Designing a minibinder for a myosin-11-like protein from Camellia sinensis

How can a small helical protein cover a surface that mixes oily side chains with charged and polar ones? This site on the myosin-11-like protein of Camellia sinensis is mostly helical. Its hydrophobic groups favor burial, while its polar groups need either water or a bonding partner.

Target sequence: MCLPYFHIFFNRVKLKKLLCFCQDAIFRVVAAILHLGNVEFTKGKEIDSSVLKDDKSKFHLQTAADLLMCDLGALEDALLKRVMITPKEVIRRSLDPVQATVSRDGLAKTIYYRLFDWLVDTINVSIGQDPNLNDIQLAGMFQF

Starting binder, 72 residues: NKEFIKILKRLKKALKEQAKSNPSKAPVLKEMIIPLEKLIPILSKGDISDEDEDEIVDLFIEIMKLMGEIIQ

In silico complex, binder last:
């Protein structure tokens, strides 16, 4: 009987079902991204190094790690250091506060795009895809 | 669900703080507070109606759009 499907309406029904089952996980990722935006850096003890600016930054990073269910130390290192792989060895170089802020913003983008891609893939697989979905169609997501 | 709502409430407070310290993104950050303020009471209800579910979808779409603007 329902031969014509309104693409937006059908997409809303699938998103509604997805949120019903997965809203806690989805909103945890959303909250983690926003908490990362509140993490600030200041100069560390070593030249060209950074530490978390204050207790608020520590709280936000801890909160993001808890929401993502990842190791806080690993998350902190991902923001404060850059890994360089050479043929001979793996080098871990510290980042200054400007570089750490860029790293934070890059990580936030990566997490956002991965969440978005996961949403698009989940909805499209469930509904037999339409690559022109309106409100959900964005660039892909990446994992850090 | 109760612990997640507490985290969202703290996030709303942190967005207000961030808007004060980041004037260039303050309008988008403040705009994000609006859907959060609507979402929290809905998620706090013991009974989620079909109308509530539709509103959650609308609020989620708005949150995702605003997040895209914030991270750019």
């Amino acid at each position: 009987m329902c031969l014509p499907y309104f693409h937006i309406f059908f997409n809303r029904v699938k998103l509604k079902k997805l949120l019903c089952f997965c809203q806690d996980a989805i909103f945890r990722v959303v909250a983690a991204i926003l908490h990362l935006g509140n993490v600030e850096f200041t100069k560390g003890k070593e030249i060209d190094s950074s530490v978390l600016k204050d207790d608020k930054s520590k709280f936000h990073l801890q909160t993001a790690a808890d929401l993502l269910m990842c190791d806080l130390g690993a998350l902190e290192d991902a923001l404060l250091k850059r890994v360089m792989i050479t043929p001979k060895e793996v080098i871990r170089r510290s980042l200054d506060p400007v570089q750490a802020t860029v790293s934070r913003d890059g990580l936030a983008k990566t997490i956002y795009y991965r969440l978005f891609d996961w949403l698009v893939d989940t909805i499209n697989v469930s509904i037999g895809q339409d690559p022109n979905l309106n409100d959900i169609q964005l660039a892909g997501m990446f994992q850090f | 669900n109760k612990e997640f709502i507490k985290i969202l409430k703290r996030l709303k407070k942190a967005l207000k703080e961030q808007a004060k310290s980041n004037p260039s993104k303050a309008p988008v950050l403040k705009e994000m507070i609006i859907p959060l303020e609507k979402l929290i009471p809905i998620l706090s209800k013991g009974d989620i109606s079909d109308e509530d579910e539709d509103e959650i979808v609308d609020l989620f779409i708005e949150i995702m759009k605003l997040m895209g603007e914030i991270i750019q």

All structures and outcomes here are computed predictions, with no measured affinities behind them. Each candidate is a replacement in the binder, judged against the reference, meaning the best design so far.

1. Problem: Binder E53, in helix 3, lies against target K16. What does E53Q do?

Solution: Predicted affinity is about the same, so the reference stays. Glutamine touches target K16 and C20, and binder D50 gains a salt bridge to K16. The charge at 53 seems dispensable, perhaps because nearby acids can serve that lysine.

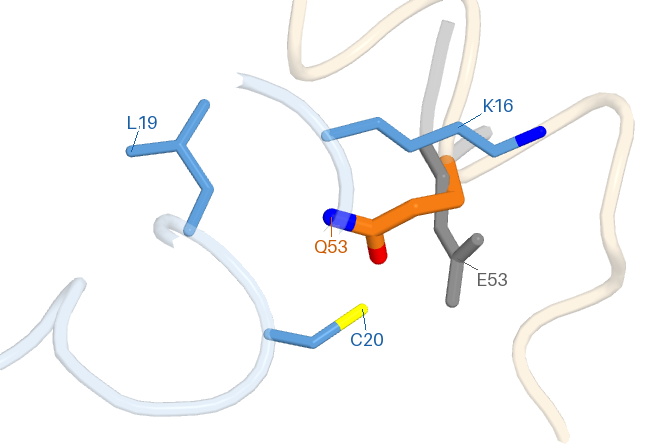
E53Q beside target K16, L19 and C20, with the old side chain gray, the new one orange and target residues blue. Only one of the repeated predictions is pictured each time, with dashes for its possible hydrogen bonds; the description keeps to bonds found in a majority of the models.

2. Problem: Binder I61, in helix 3, rests on target L15. How does I61M fare?

Solution: Little changes in predicted affinity, and I61 is kept. Methionine retains target L15 and reaches F6 and H7. Its flexible hydrophobic chain apparently fits, but the extra reach brings no clear benefit.

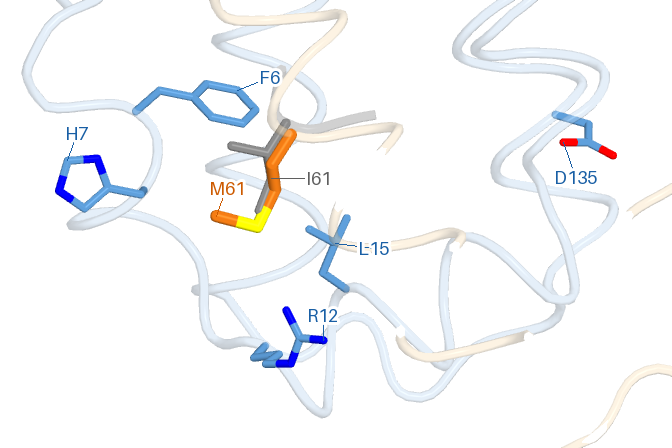
I61M with target F6, H7, R12 and L15.

3. Problem: Binder D50, in helix 3, only grazes target K16. What follows from the charge reversal D50K?

Solution: The candidate is level with the reference in predicted affinity and is set aside. Lysine makes no lasting contact with the target, suggesting that this position is too peripheral for its charge to matter much.

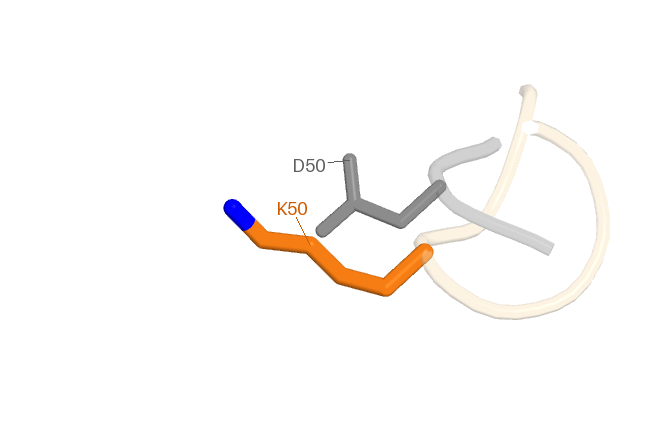
D50K, with no target residue near enough to draw.

4. Problem: Binder M64, in helix 3, touches target Y112 and L115 and makes a backbone hydrogen bond to Y112. What about M64F?

Solution: No appreciable change in affinity is expected, so methionine stays. Phenylalanine preserves those interactions and adds target F6, F116 and L119. There appears to be room for a ring, though the wider contact earns no advantage.

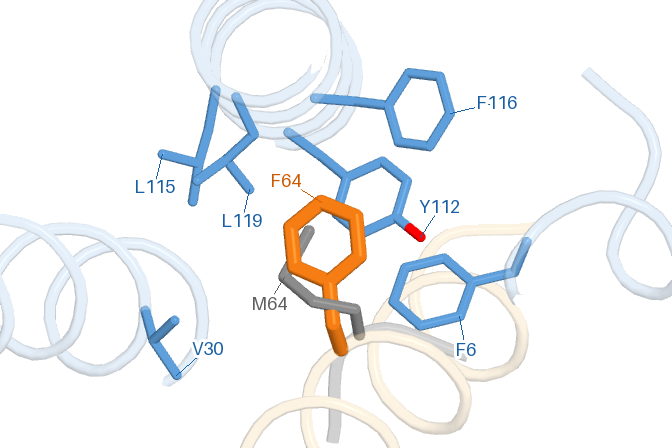
M64F among target F6, V30, Y112, L115, F116 and L119.

5. Problem: Binder K65, in helix 3, has no persistent partner on the target. What happens with K65G?

Solution: Predicted affinity holds steady, and the reference is unchanged. Glycine just brushes target L3. The lysine probably contributes little to the interface, and the model tolerates glycine despite its tendency to loosen helices.

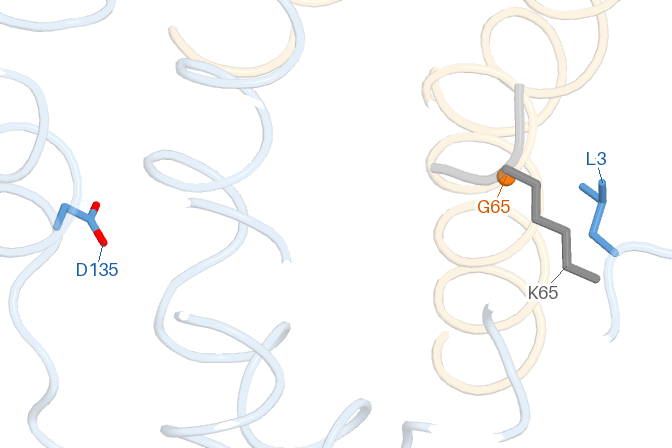
K65G near target L3 and D135.

6. Problem: Binder P41, in helix 2, makes no regular contact with the target. What is the effect of P41A?

Solution: This replacement is expected to enhance affinity and enters the reference. Alanine also stays off the target, but contacts shift elsewhere: binder I7 meets target D24, binder L11 meets target V30, and binder A14 meets target L34, which binder M32 leaves. Proline lacks the amide hydrogen that helices use for bonding, so alanine may regularize helix 2 and help seat helix 1.

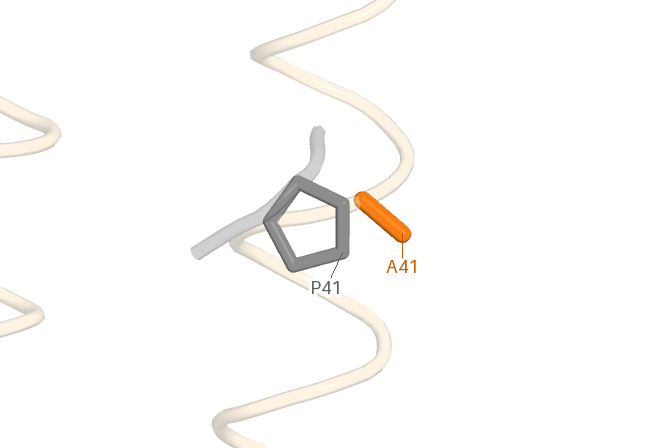
P41A, with no target residue within drawing range.

7. Problem: Binder I71, at the end of helix 3, leans on target K109 and Y112. How does I71V compare?

Solution: Predicted affinity is higher, and V71 is carried forward with A41. Valine keeps both partners and adds target A108, while binder E17 gains target N38. The shorter side chain may let the helix end settle more snugly. The gain comes even though binder I61 and M64 lose target F6 and binder Q18 loses a hydrogen bond to the target L34 backbone.

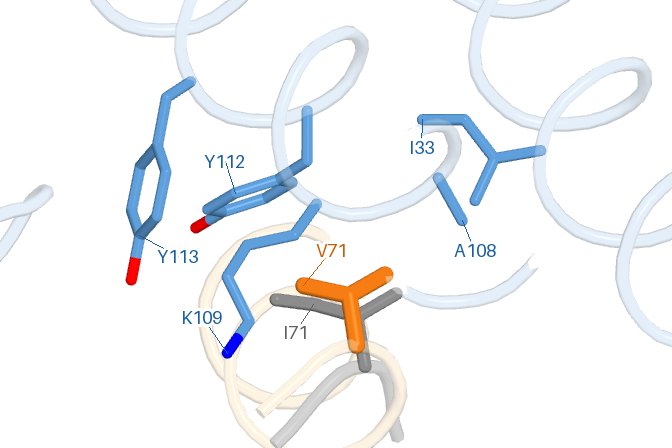
I71V with target I33, A108, K109, Y112 and Y113.

8. Problem: Binder M67, in helix 3, sits among target V30, I33, L34 and Y112. What comes of M67L?

Solution: The candidate ties the reference in predicted affinity, and M67 remains. Leucine touches the same residues, so this patch seems to accept either hydrophobic side chain of roughly this size.

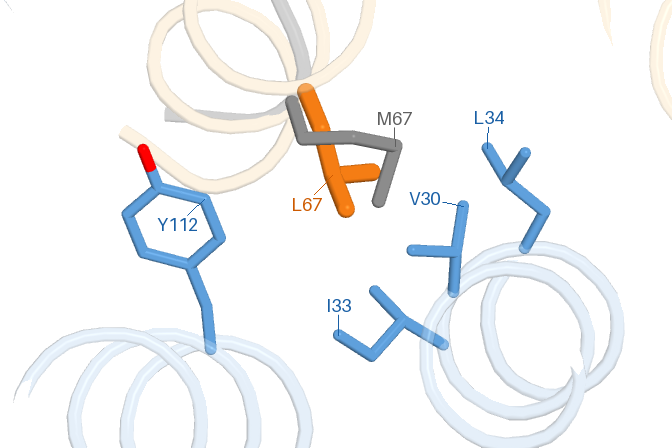
M67L against target V30, I33, L34 and Y112.

9. Problem: Binder A14, in helix 1, touches target H35 and makes a backbone hydrogen bond to target N38. What does A14Q bring?

Solution: Affinity is expected to stay much the same, so alanine is retained. Glutamine contacts target L34 and hydrogen bonds to H35 and the A31 backbone, but binder E17 loses its interactions with target N38 and H60. The new polar contacts may simply offset the old.

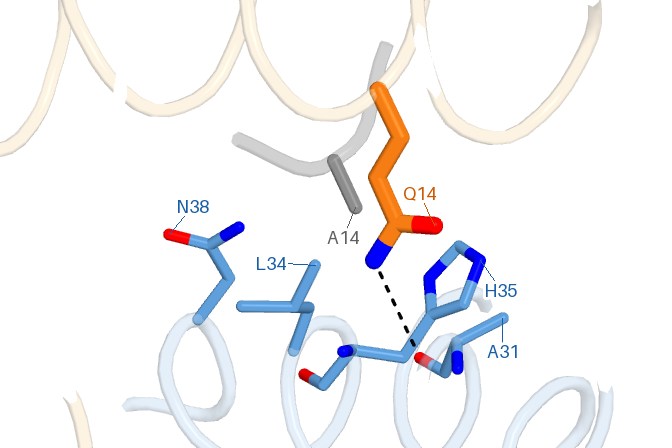
A14Q beside target A31, L34, H35 and N38.

10. Problem: Binder F60, in helix 3, contacts target L15, L19, I26, F27 and L119. What results from F60L?

Solution: Predicted affinity is far lower, and the candidate is dropped. Leucine reaches only target L19 and F27, and the salt bridge from binder D54 to target R12 disappears. The smaller side chain probably leaves underfilled a hydrophobic pocket that the ring spans.

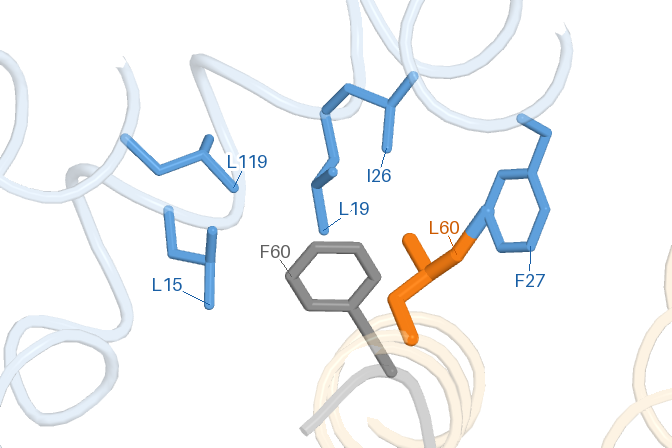
F60L among target L15, L19, I26, F27 and L119.

11. Problem: Binder I61 still rests on target L15. What does I61W do there?

Solution: Tryptophan is expected to reduce affinity, so isoleucine stays. The indole gives up target L15 for Y5, I8 and F116. Since methionine keeps L15 and is tolerated, the likely trouble is a bulky, rigid ring that must point elsewhere.

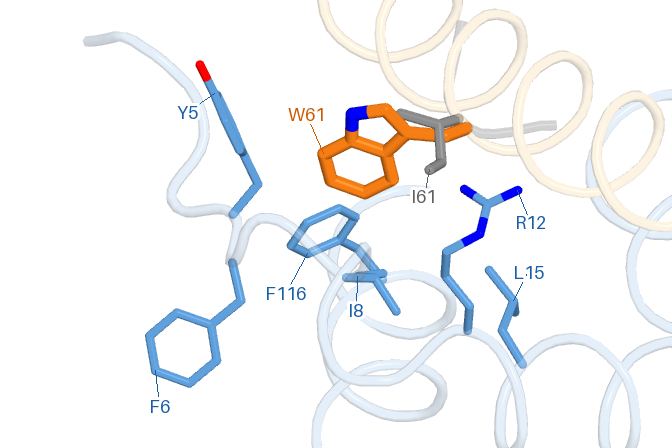
I61W with target Y5, F6, I8, R12, L15 and F116.

12. Problem: The binder's own L15, in helix 1, meets target L34. How does L15W turn out?

Solution: Predicted affinity falls sharply, and leucine is kept. Tryptophan still touches target L34, but binder I70 loses that residue and binder E17 loses target N38. These modest changes hardly explain so large a drop; the ring may crowd the binder's own helices.

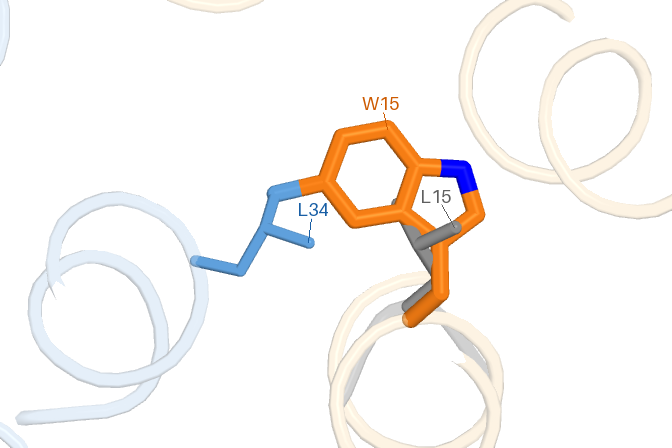
Binder L15W next to target L34.

13. Problem: Binder L11, in helix 1, covers target F27, V30, A31 and L34. What follows from L11I?

Solution: The candidate has higher predicted affinity and becomes the reference, retaining A41 and V71. Isoleucine has the same partners, so its own contacts do not explain the gain. Elsewhere, binder Q18 regains its hydrogen bond to the target L34 backbone, binder I61 and M64 regain target F6, and binder A14 leaves target H35. Branching closer to the backbone may subtly adjust how the binder sits.

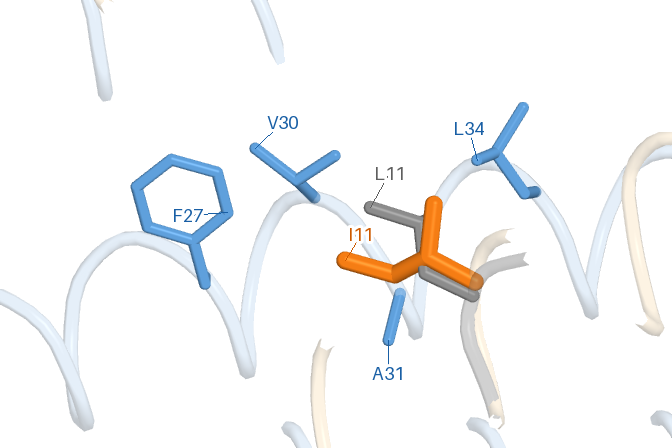
L11I over target F27, V30, A31 and L34.

14. Problem: Binder Q18, in helix 1, touches target G37 and N38, with hydrogen bonds to the target L34 backbone and to N38. What about Q18M?

Solution: Predicted affinity scarcely moves, and Q18 remains. Methionine keeps target G37 and the backbone hydrogen bond to N38 but loses the bond to L34. That bond seems to be worth little by itself, perhaps because water competes for it.

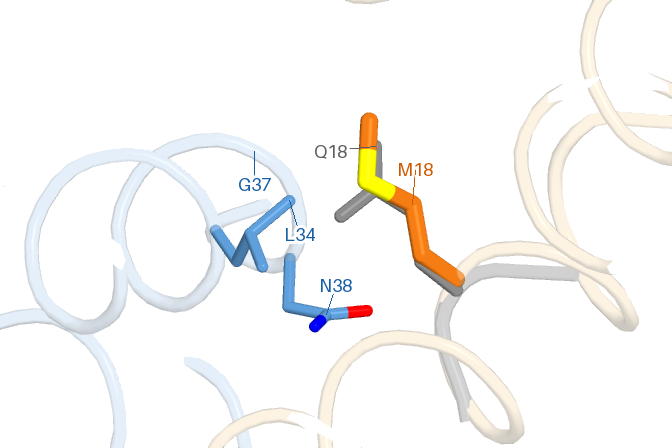
Q18M near target L34, G37 and N38.

15. Problem: Binder F4, early in helix 1, lies across target Q23, D24 and F27. How does F4L perform?

Solution: The two designs are comparable in predicted affinity, so the reference stands. Leucine maintains the same contacts. This partly polar patch apparently needs no aromatic ring, unlike the pocket around binder F60.

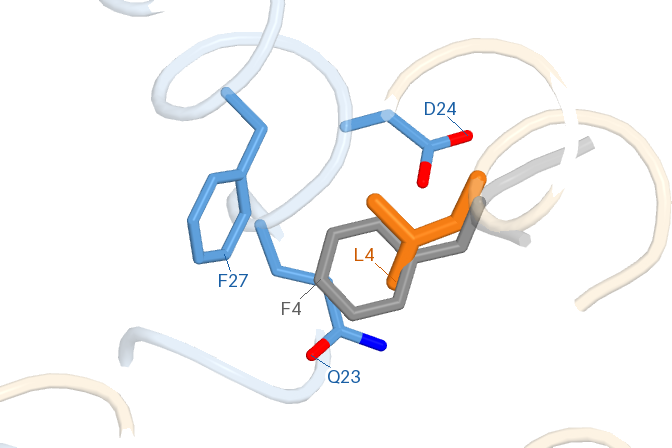
F4L beside target Q23, D24 and F27.

16. Problem: Binder A14 now touches target L34 and keeps its backbone hydrogen bond to target N38. What is the effect of A14E?

Solution: Expected affinity is essentially unchanged, and the replacement is not adopted. Glutamate trades target L34 for H35 and hydrogen bonds to N38 and H60, while binder E17 loses its packing against H60. As with glutamine, a longer polar side chain seems to redistribute interactions without net benefit.

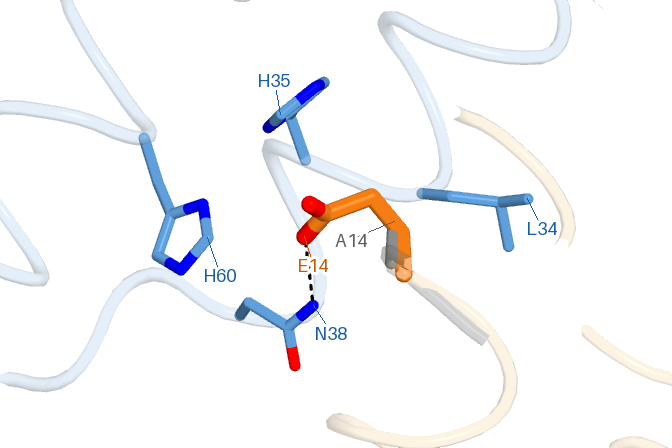
A14E with target L34, H35, N38 and H60.

The best design overall is L11I+P41A+I71V. Its predicted affinity is far higher than that of the starting binder, and its interface is modelled with confidence.

Final sequence: NKEFIKILKRIKKALKEQAKSNPSKAPVLKEMIIPLEKLIAILSKGDISDEDEDEIVDLFIEIMKLMGEIVQ

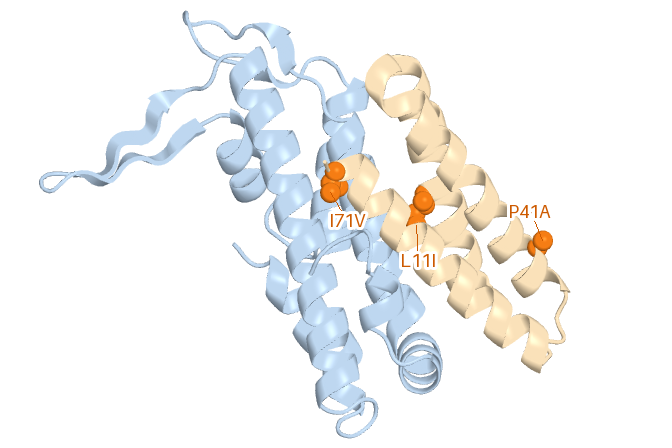
The final complex, with the target pale blue, the binder pale orange and the side chains that differ from the start as orange spheres.

What does this target want from a binder? The predictions favor a well-fitted hydrophobic face formed by helices 1 and 3. Binder position 60 prefers phenylalanine to leucine in the pocket of target L15, L19, I26, F27 and L119. Around target L34, isoleucine is favored at binder 11 and leucine at 15, while methionine or leucine serves at 67. Near target Y112, binder 64 accepts methionine or phenylalanine, and 71 prefers valine to isoleucine. Binder 61 takes isoleucine or methionine, and 4 takes phenylalanine or leucine. Away from the interface, alanine is favored over proline at binder 41.

In the final model, binder D54 and D58 form salt bridges with target R12, D54 also pairs with target K16, and binder E17 pairs with target K56, though no candidate tests these acids directly. The replacements tried at binder 14, 18, 50, 53 and 65 make little predicted difference. The predictions argue against shrinking binder F60, placing tryptophan at binder 15 or 61, or assuming that added contacts alone make a better design.